# Editing a helical minibinder against a bacterial inorganic diphosphatase

The binder covered a patch of bacterial inorganic diphosphatase made mostly of loops and helical segments, where leucine, isoleucine, proline and tyrosine side chains lay among aspartates, lysines and arginines. The starting design was an 80-residue minibinder of four helices, the first of which lay across this mixed surface.

Target sequence: MTDLTKLPSWADDDNIFAVVETPRGSSCKLDFDPKLGVFALAKPLMAGLTYPYDWGFIPSTKAEDGDPLDVLILHDAQTYPGVVLRCRPVGILEVEQKSKGKKERNDRVFAVPDRSPLETDIKDVRKLPSRARDDLEQFFRATNALENKELEFLGWHGPRRAAKAIRRLAR

Starting binder sequence: SAEEAAFLRLALLHAVDQAAARGQISEEDRRYIRSLYRRRHPAFNELIRELRRAGGFSPDQLAAVLRRFLRRLYLRIMRR

Predicted complex (target, then binder):
């Protein structure tokens, strides 16, 4: 079976690969297990809570928590666990999480598919309405509270900073 | 801005799907609204303006906008 974490991070100079773990609308967290090569149910979410966008990872990266760098994919297409998308980064929400006294970075990259007519105009996540960004922060707090993790949001930044983070965390 | 408008279109399409899944609008209504987007119909922009005026993105606020829009459209059709 293909180890999806070993795919290249970059498809070309401007576009990353993103692997979907948990599709938009899911009421459950789904994780890729690289040792077993499968997607597995990790946890149900709280009642009424669903993923607002496709959630996944950027292959061949390693964040401070030991997992690949997280990505949210802003688009309208229906996906499934294991779908691989070519995306351009449009920004990053820098996050510090604290769990059992240990602090570590747990940033979230935002990206759009490179061939999506609907999302062509989205270039910088900082241009999204502030209410939409606040709702995303609330979603992240809600899901991390279930895992007993405290989040501090360090800031929303643009596509160049996102690309730098991806290259810095490449493995 | 163009980026804000793109986000609102995406949010609207997601809200339409959610409203149908929750039984708040019919599957026929869901497909109709999505067809307005695909055809670039001016009524889709009316719906975006309604969404913007609602001032939020909560599921209940989005569903209320959708129901009001569909009722006005139904009344226009009935008059023809």
């Amino acid at each position: 079976m293909t180890d999806l974490t070993k795919l290249p991070s970059w498809a070309d100079d401007d576009n990353i690969f993103a692997v979907v773990e948990t599709p938009r609308g899911s009421s459950c967290k789904l994780d890729f297990d690289p040792k077993l090569g499968v997607f597995a149910l990790a946890k149900p979410l709280m009642a009424g809570l669903t993923y607002p966008y496709d959630w996944g990872f950027i292959p061949s990266t390693k964040a401070e928590d030991g997992d690949p760098l997280d990505v949210l994919i802003l688009h309208d297409a229906q996906t499934y666990p294991g779908v691989v998308l070519r995306c351009r980064p449009v920004g990053i929400l820098e996050v510090e999480q604290k769990s059992k006294g240990k602090k570590e970075r747990n940033d979230r990259v935002f990206a759009v598919p490179d061939r999506s007519p609907l999302e062509t105009d989205i270039k910088d996540v900082r241009k999204l309405p502030s209410r939409a960004r606040d709702d995303l922060e609330q979603f992240f707090r809600a899901t991390n509270a279930l895992e007993n993790k405290e989040l501090e949001f360090l800031g929303w930044h643009g596509p160049r900073r996102a690309a730098k983070a991806i290259r810095r965390l490449a493995r | 801005s163009a980026e804000e408008a793109a986000f609102l279109r995406l949010a609207l399409l997601h809200a339409v799907d959610q409203a149908a899944a929750r039984g708040q609008i019919s599957e026929e209504d869901r497909r109709y609204i999505r067809s307005l987007y695909r055809r670039r119909h001016p009524a889709f922009n009316e719906l975006i303006r309604e969404l913007r005026r609602a001032g939020g993105f909560s599921p209940d606020q989005l569903a209320a906008v959708l129901r009001r829009f569909l009722r006005r459209l139904y009344l226009r059709i009935m008059r023809r």

All structures and binding outcomes described here were predicted by computation, and none was measured. Each mutant was made from the best design so far, called the baseline, and compared with it.

## F7L

The binder's F7, in helix 1, rested against target residues L128, P129 and A132. With leucine in its place, the mutant scored below the baseline. L7 touched the target's I122, K127 and L128, while farther along the helix the binder's H14 lost contact with target R24 and Y53. The smaller side chain may have let the helix settle differently, disturbing its polar contacts.

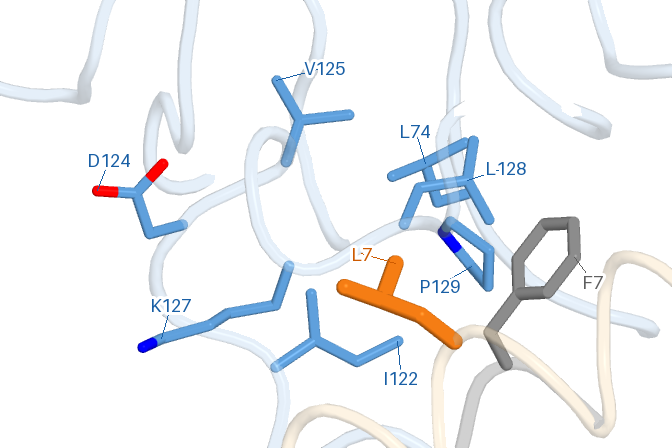
F7L near target I122, K127, L128 and P129, with the old side chain gray, the new one orange and target residues blue. Throughout, dashed lines are the polar contacts of just the one model drawn; the text goes by what most predictions agree on, which may be fewer bonds.

## E4R

E4, near the start of binder helix 1, lay against the target's P129. Reversing its charge gave a mutant that scored below the baseline. No reliable placement on the target was predicted, so the new contacts were unknown. Repulsion from the nearby target K127 was one possible cause.

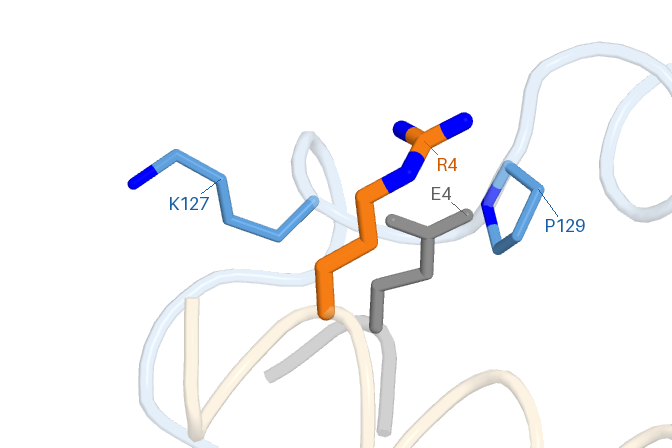
E4R with target K127 and P129.

## E3D/R34W

The binder's E3 hydrogen-bonded to the backbone of target K123 and D124 and leaned on K123 and K127. R34, in binder helix 2, formed a salt bridge with target D76. The double mutant scored below the baseline, and its position on the target was uncertain. Aspartate may have been too short to reach the backbone, and tryptophan could not supply the charge for a salt bridge, but the two effects were not separated.

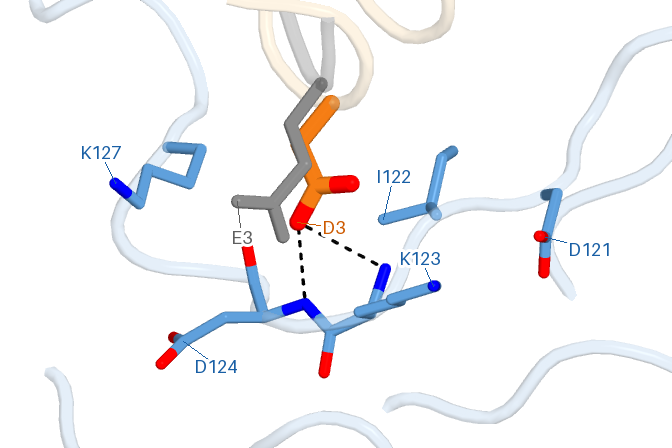
E3D with target K123, D124 and K127.

## F57H

F57 sat in a binder loop against the target's R131. Histidine there scored below the baseline. H57 kept that contact and added a hydrogen bond to the same arginine, so the contacts did not explain the result. An exposed hydrogen bond competes with water and may have been worth less than the larger nonpolar ring.

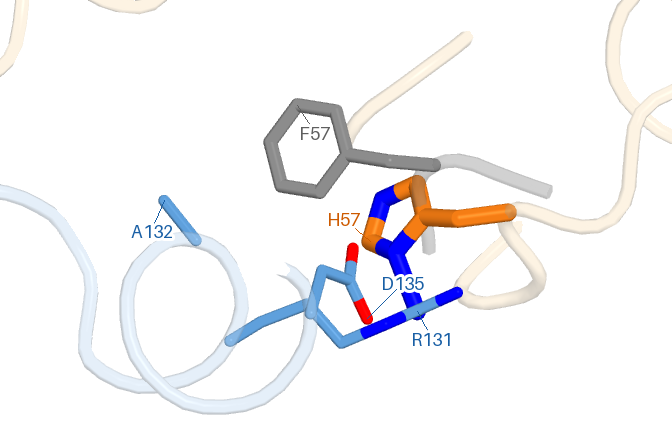
F57H beside target R131, A132 and D135.

## A2T

At the tip of binder helix 1, A2 touched the target's D121. The threonine mutant scored above the baseline and replaced it. T2 touched the same aspartate and found no new partner, which left the gain without a clear structural explanation.

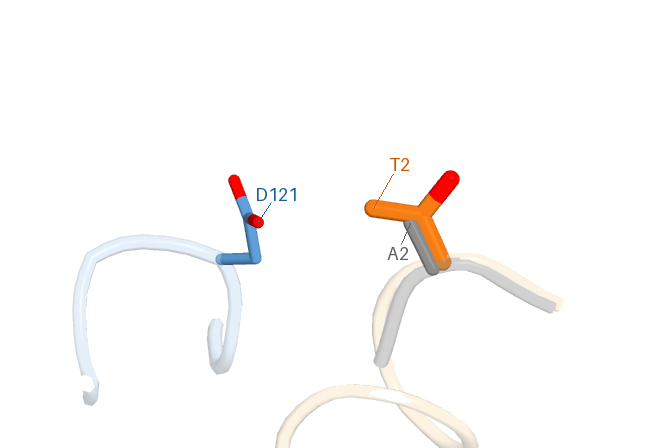
A2T next to target D121.

## L51F

L51, in binder helix 3, had no lasting contact with the target. Enlarging it to phenylalanine produced a mutant that scored below the baseline. F51 did not engage the target either, but the binder's F57 lost its contact with target R131, and binder F7 shifted from target A132 toward L74, I122 and K127. The extra bulk probably acted indirectly, through the packing of the binder's own helices.

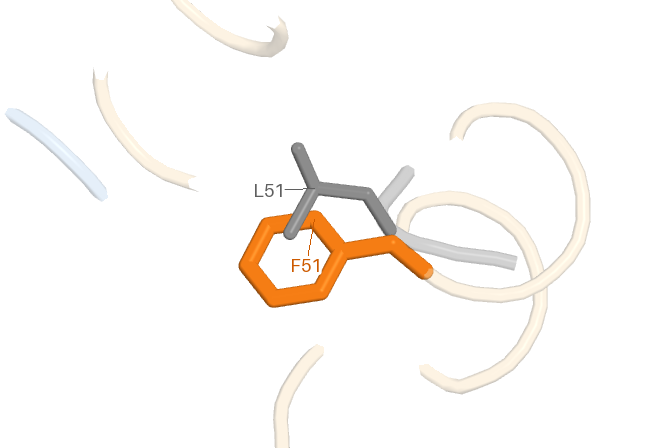
L51F, with no target residue near enough to be drawn.

## Y37L

From binder helix 2, Y37 reached the target's L118. The leucine version scored above the baseline, and the edit was carried forward with A2T. L37 itself made no persistent target contact. The binder's E3 and F7 both gained target I122, and F7 traded target A132 for L74, while binder E4 left target P129 and binder R9 lost its salt bridge to target D121.

Removing the tyrosine may have let helix 1 seat better. A similar shift of F7 had accompanied L51F, however, so that movement alone could not account for the gain.

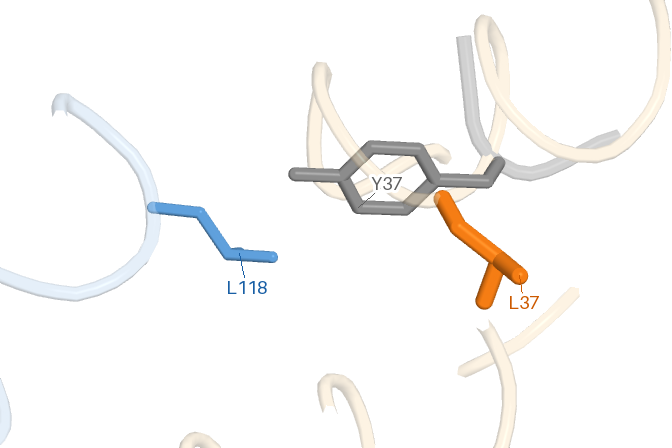
Y37L with target L118.

## L8G/R40Y

In this baseline, L8 of binder helix 1 lay against target P129, and R40, in a binder loop, formed a salt bridge with target D121. Changed together, they scored far below the baseline, and no dependable model of the complex emerged. Glycine removed a nonpolar side chain and may have destabilized the helix, while tyrosine removed the charge that paired with the aspartate. Either edit, or both, could have been responsible.

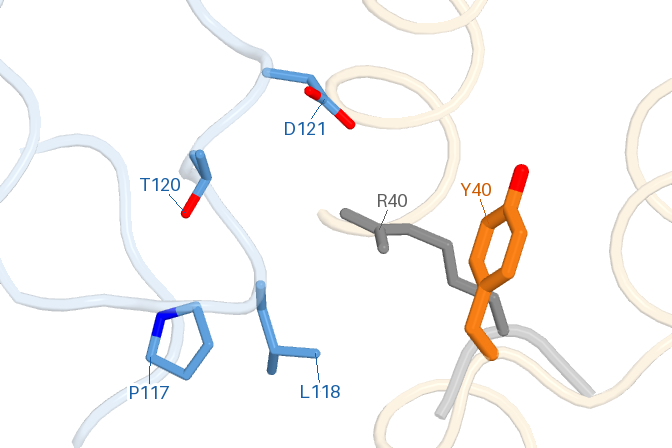
R40Y near target P117, L118, T120 and D121.

## E3W

The binder's E3 now touched target I122, K123 and K127 and still hydrogen-bonded to the backbone of K123 and D124. Tryptophan at this position scored far below the baseline. W3 lay against target K123, D124 and K127 without the backbone hydrogen bonds, and binder F7 lost target L74 and K127. This lysine-flanked loop seemed to prefer a long, acidic hydrogen-bond acceptor to a bulky ring, a reading also consistent with E3D/R34W.

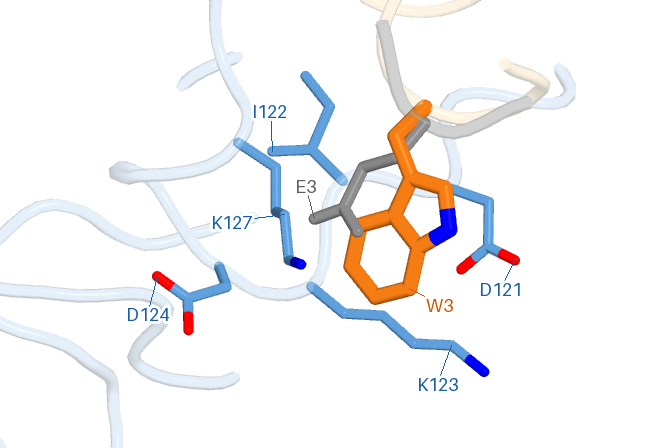
E3W among target I122, K123, D124 and K127.

## H14Q

H14, in binder helix 1, sat against target R24 and Y53 and hydrogen-bonded to R24 and the backbone of target H75. The glutamine mutant scored below the baseline. Q14 still touched R24 and found the backbone of target P52, but it lost the original hydrogen bonds and the contact with Y53. A flexible amide apparently could not reproduce the geometry of the flat histidine ring.

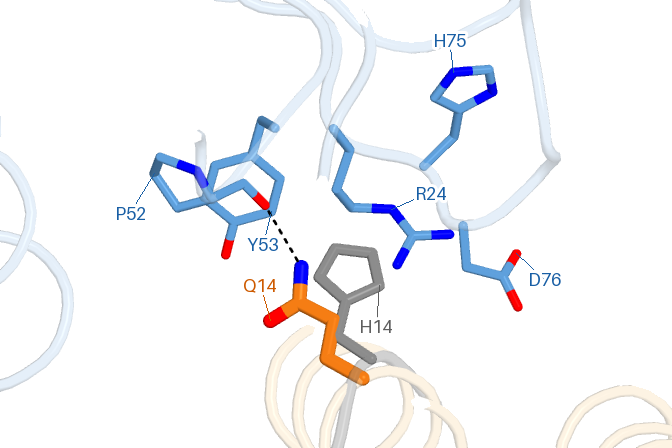
H14Q with target R24, P52, Y53 and H75.

## A11L/M78R

Neither A11, in binder helix 1, nor M78, in helix 4, was in regular contact with the target. This pair scored above the baseline, and both edits were kept. L11 reached the target's L128, P129 and A132, binder F7 gained target D124, and R78 stayed out of the interface. Leucine covering that nonpolar patch was the likelier source of the gain, although neither edit was tested alone.

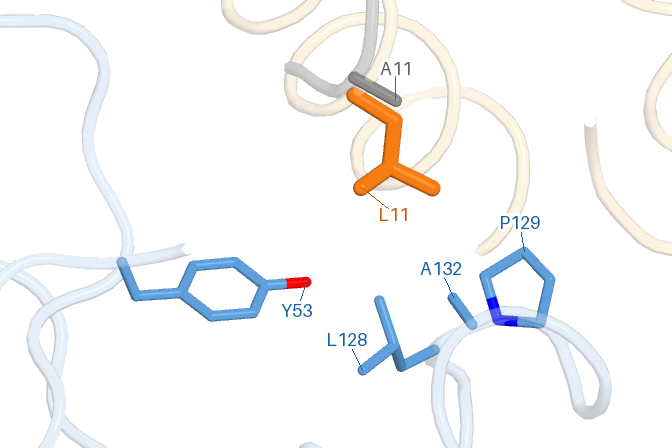
A11L facing target Y53, L128, P129 and A132.

## R76E

The binder's R76 lay in helix 4 with no stable target partner. The charge reversal scored about level with the baseline and was not kept. E76 also made no lasting contact. Elsewhere, target L118 touched binder L13 instead of L10, and binder A6 left target D121. Charge at this position seemed to matter little.

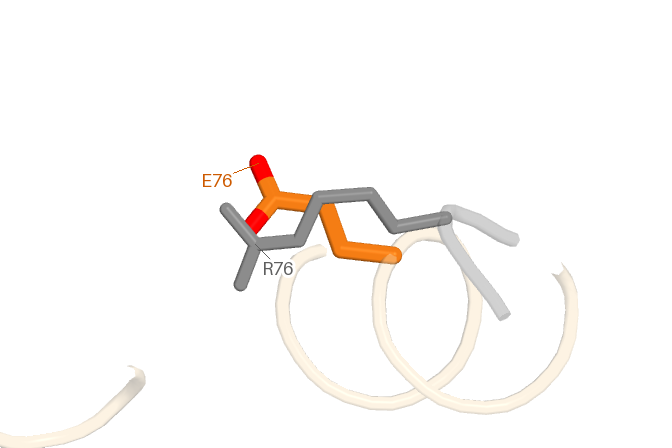
R76E on the binder, with no target residue within drawing range.

## H14Q in the A11L/M78R background

In the baseline carrying A11L/M78R, the binder's H14 retained its contacts with target R24, Y53 and H75 and also hydrogen-bonded to the backbone of target P52. Here glutamine scored far below the baseline. Q14 merely touched R24, with no hydrogen bond to the target, and binder F7 moved from target D124 and K127 toward Y53 and P129. The same edit cost more than before, perhaps because histidine had more to lose and glutamine no longer compensated through P52.

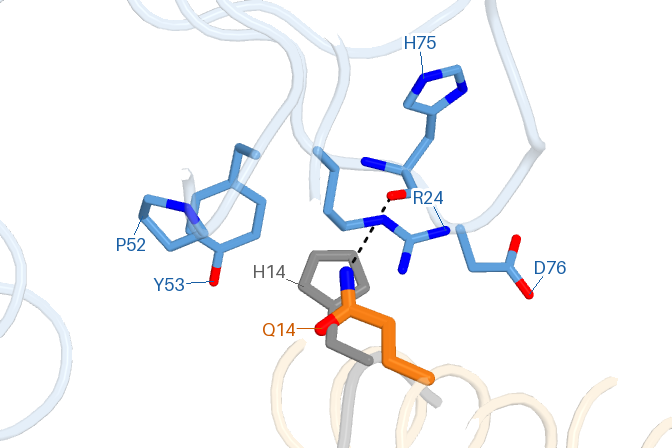
H14Q amid target R24, P52, Y53, H75 and D76.

## A64R/Y74R

A64 and Y74, both in binder helix 4, made no sustained contact with the target. With arginine at both positions, the mutant scored about the same as the baseline, which stayed unchanged. Neither arginine found a target partner, suggesting that added positive charge did little by itself.

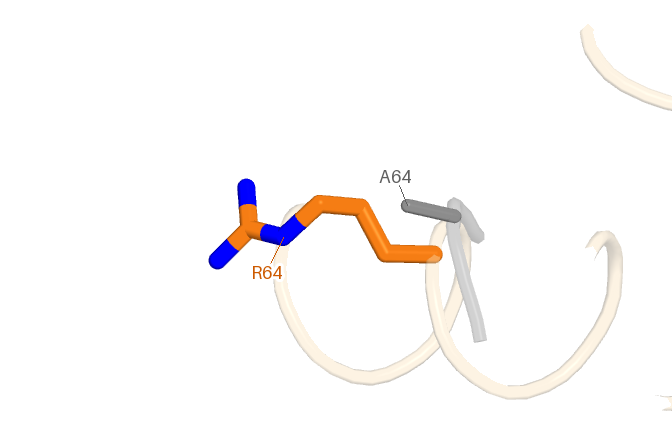
A64R, with the old binder laid onto the new pose and no target residue close enough to be drawn.

## P59R

P59, at the start of binder helix 4, had no consistent target contact. The arginine mutant scored above the baseline and took its place. R59 formed a salt bridge with target D135, hydrogen-bonded to the side chain and backbone of target T50, and lay against target P52, although binder L11 lost target P129. The long, charged side chain probably helped by extending the interface to polar groups that proline could not reach.

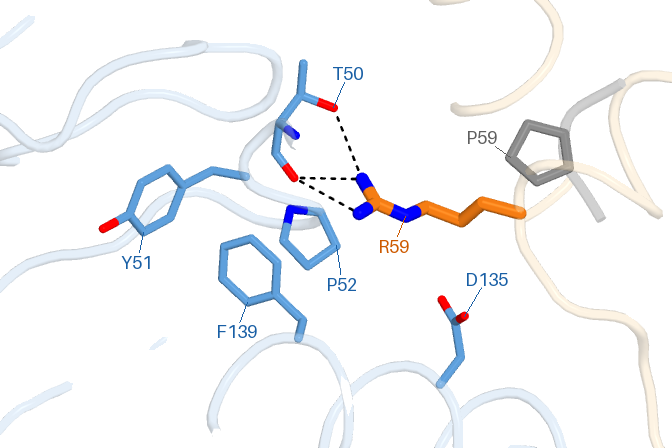
P59R with target T50, Y51, P52, D135 and F139.

## Q18S

Q18, in binder helix 1, only grazed the target's T50. Shortening it to serine left the mutant roughly even with the baseline, so glutamine stayed. S18 made no regular contact, and the glancing one it replaced had presumably contributed little.

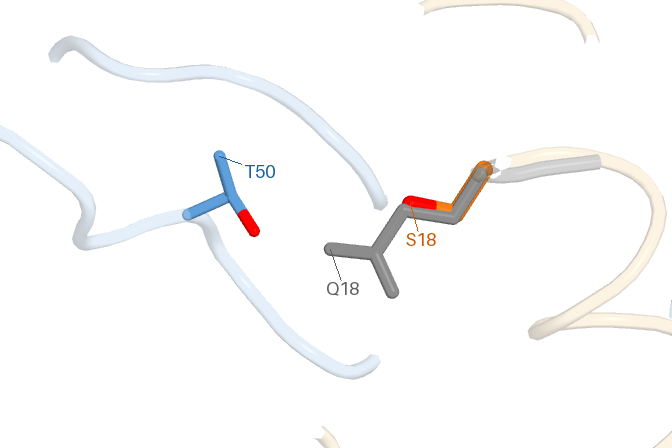
Q18S near target T50.

## The resulting design

The best design overall carried A2T/A11L/Y37L/P59R/M78R. It scored far above the starting design, and its interface was predicted with confidence.

Final binder sequence: STEEAAFLRLLLLHAVDQAAARGQISEEDRRYIRSLLRRRHPAFNELIRELRRAGGFSRDQLAAVLRRFLRRLYLRIRRR

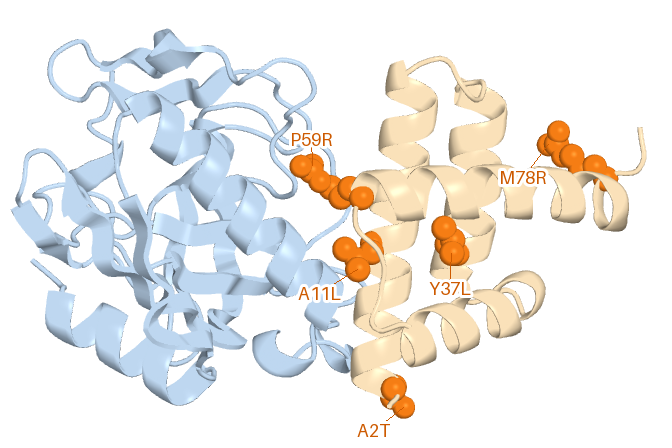
The whole final complex, with the target pale blue, the binder pale orange and the side chains that differ from the start shown as orange spheres.

## What the predictions favored

Binder helix 1 carried most of the modelled interface. The predictions favored glutamate at position 3 for the backbone of target K123 and D124, phenylalanine at 7 among target L74, I122, V125 and L128, and histidine at 14 against target R24, Y53 and H75. Leucine at 11 arrived in a favorable pair, though its contacts did not persist in the final model. Threonine at 2, leucine at 37 and phenylalanine at 57 were preferred for less evident reasons.

Around that helix, binder arginines paired with target aspartates: R34 and R38 with D76, R40 with D121, and R59 with D135. Only R59 was tested on its own, and charge changes away from the interface made little difference.

The predictions disfavored replacing E3, F7 or H14 with the alternatives tried, putting arginine at 4, and enlarging L51. They also disfavored the paired edits that removed R34 or R40, the latter alongside a glycine in helix 1. Predicted binding was best with an intact first helix that placed nonpolar side chains between polar anchors, flanked by arginines within reach of the target's aspartates.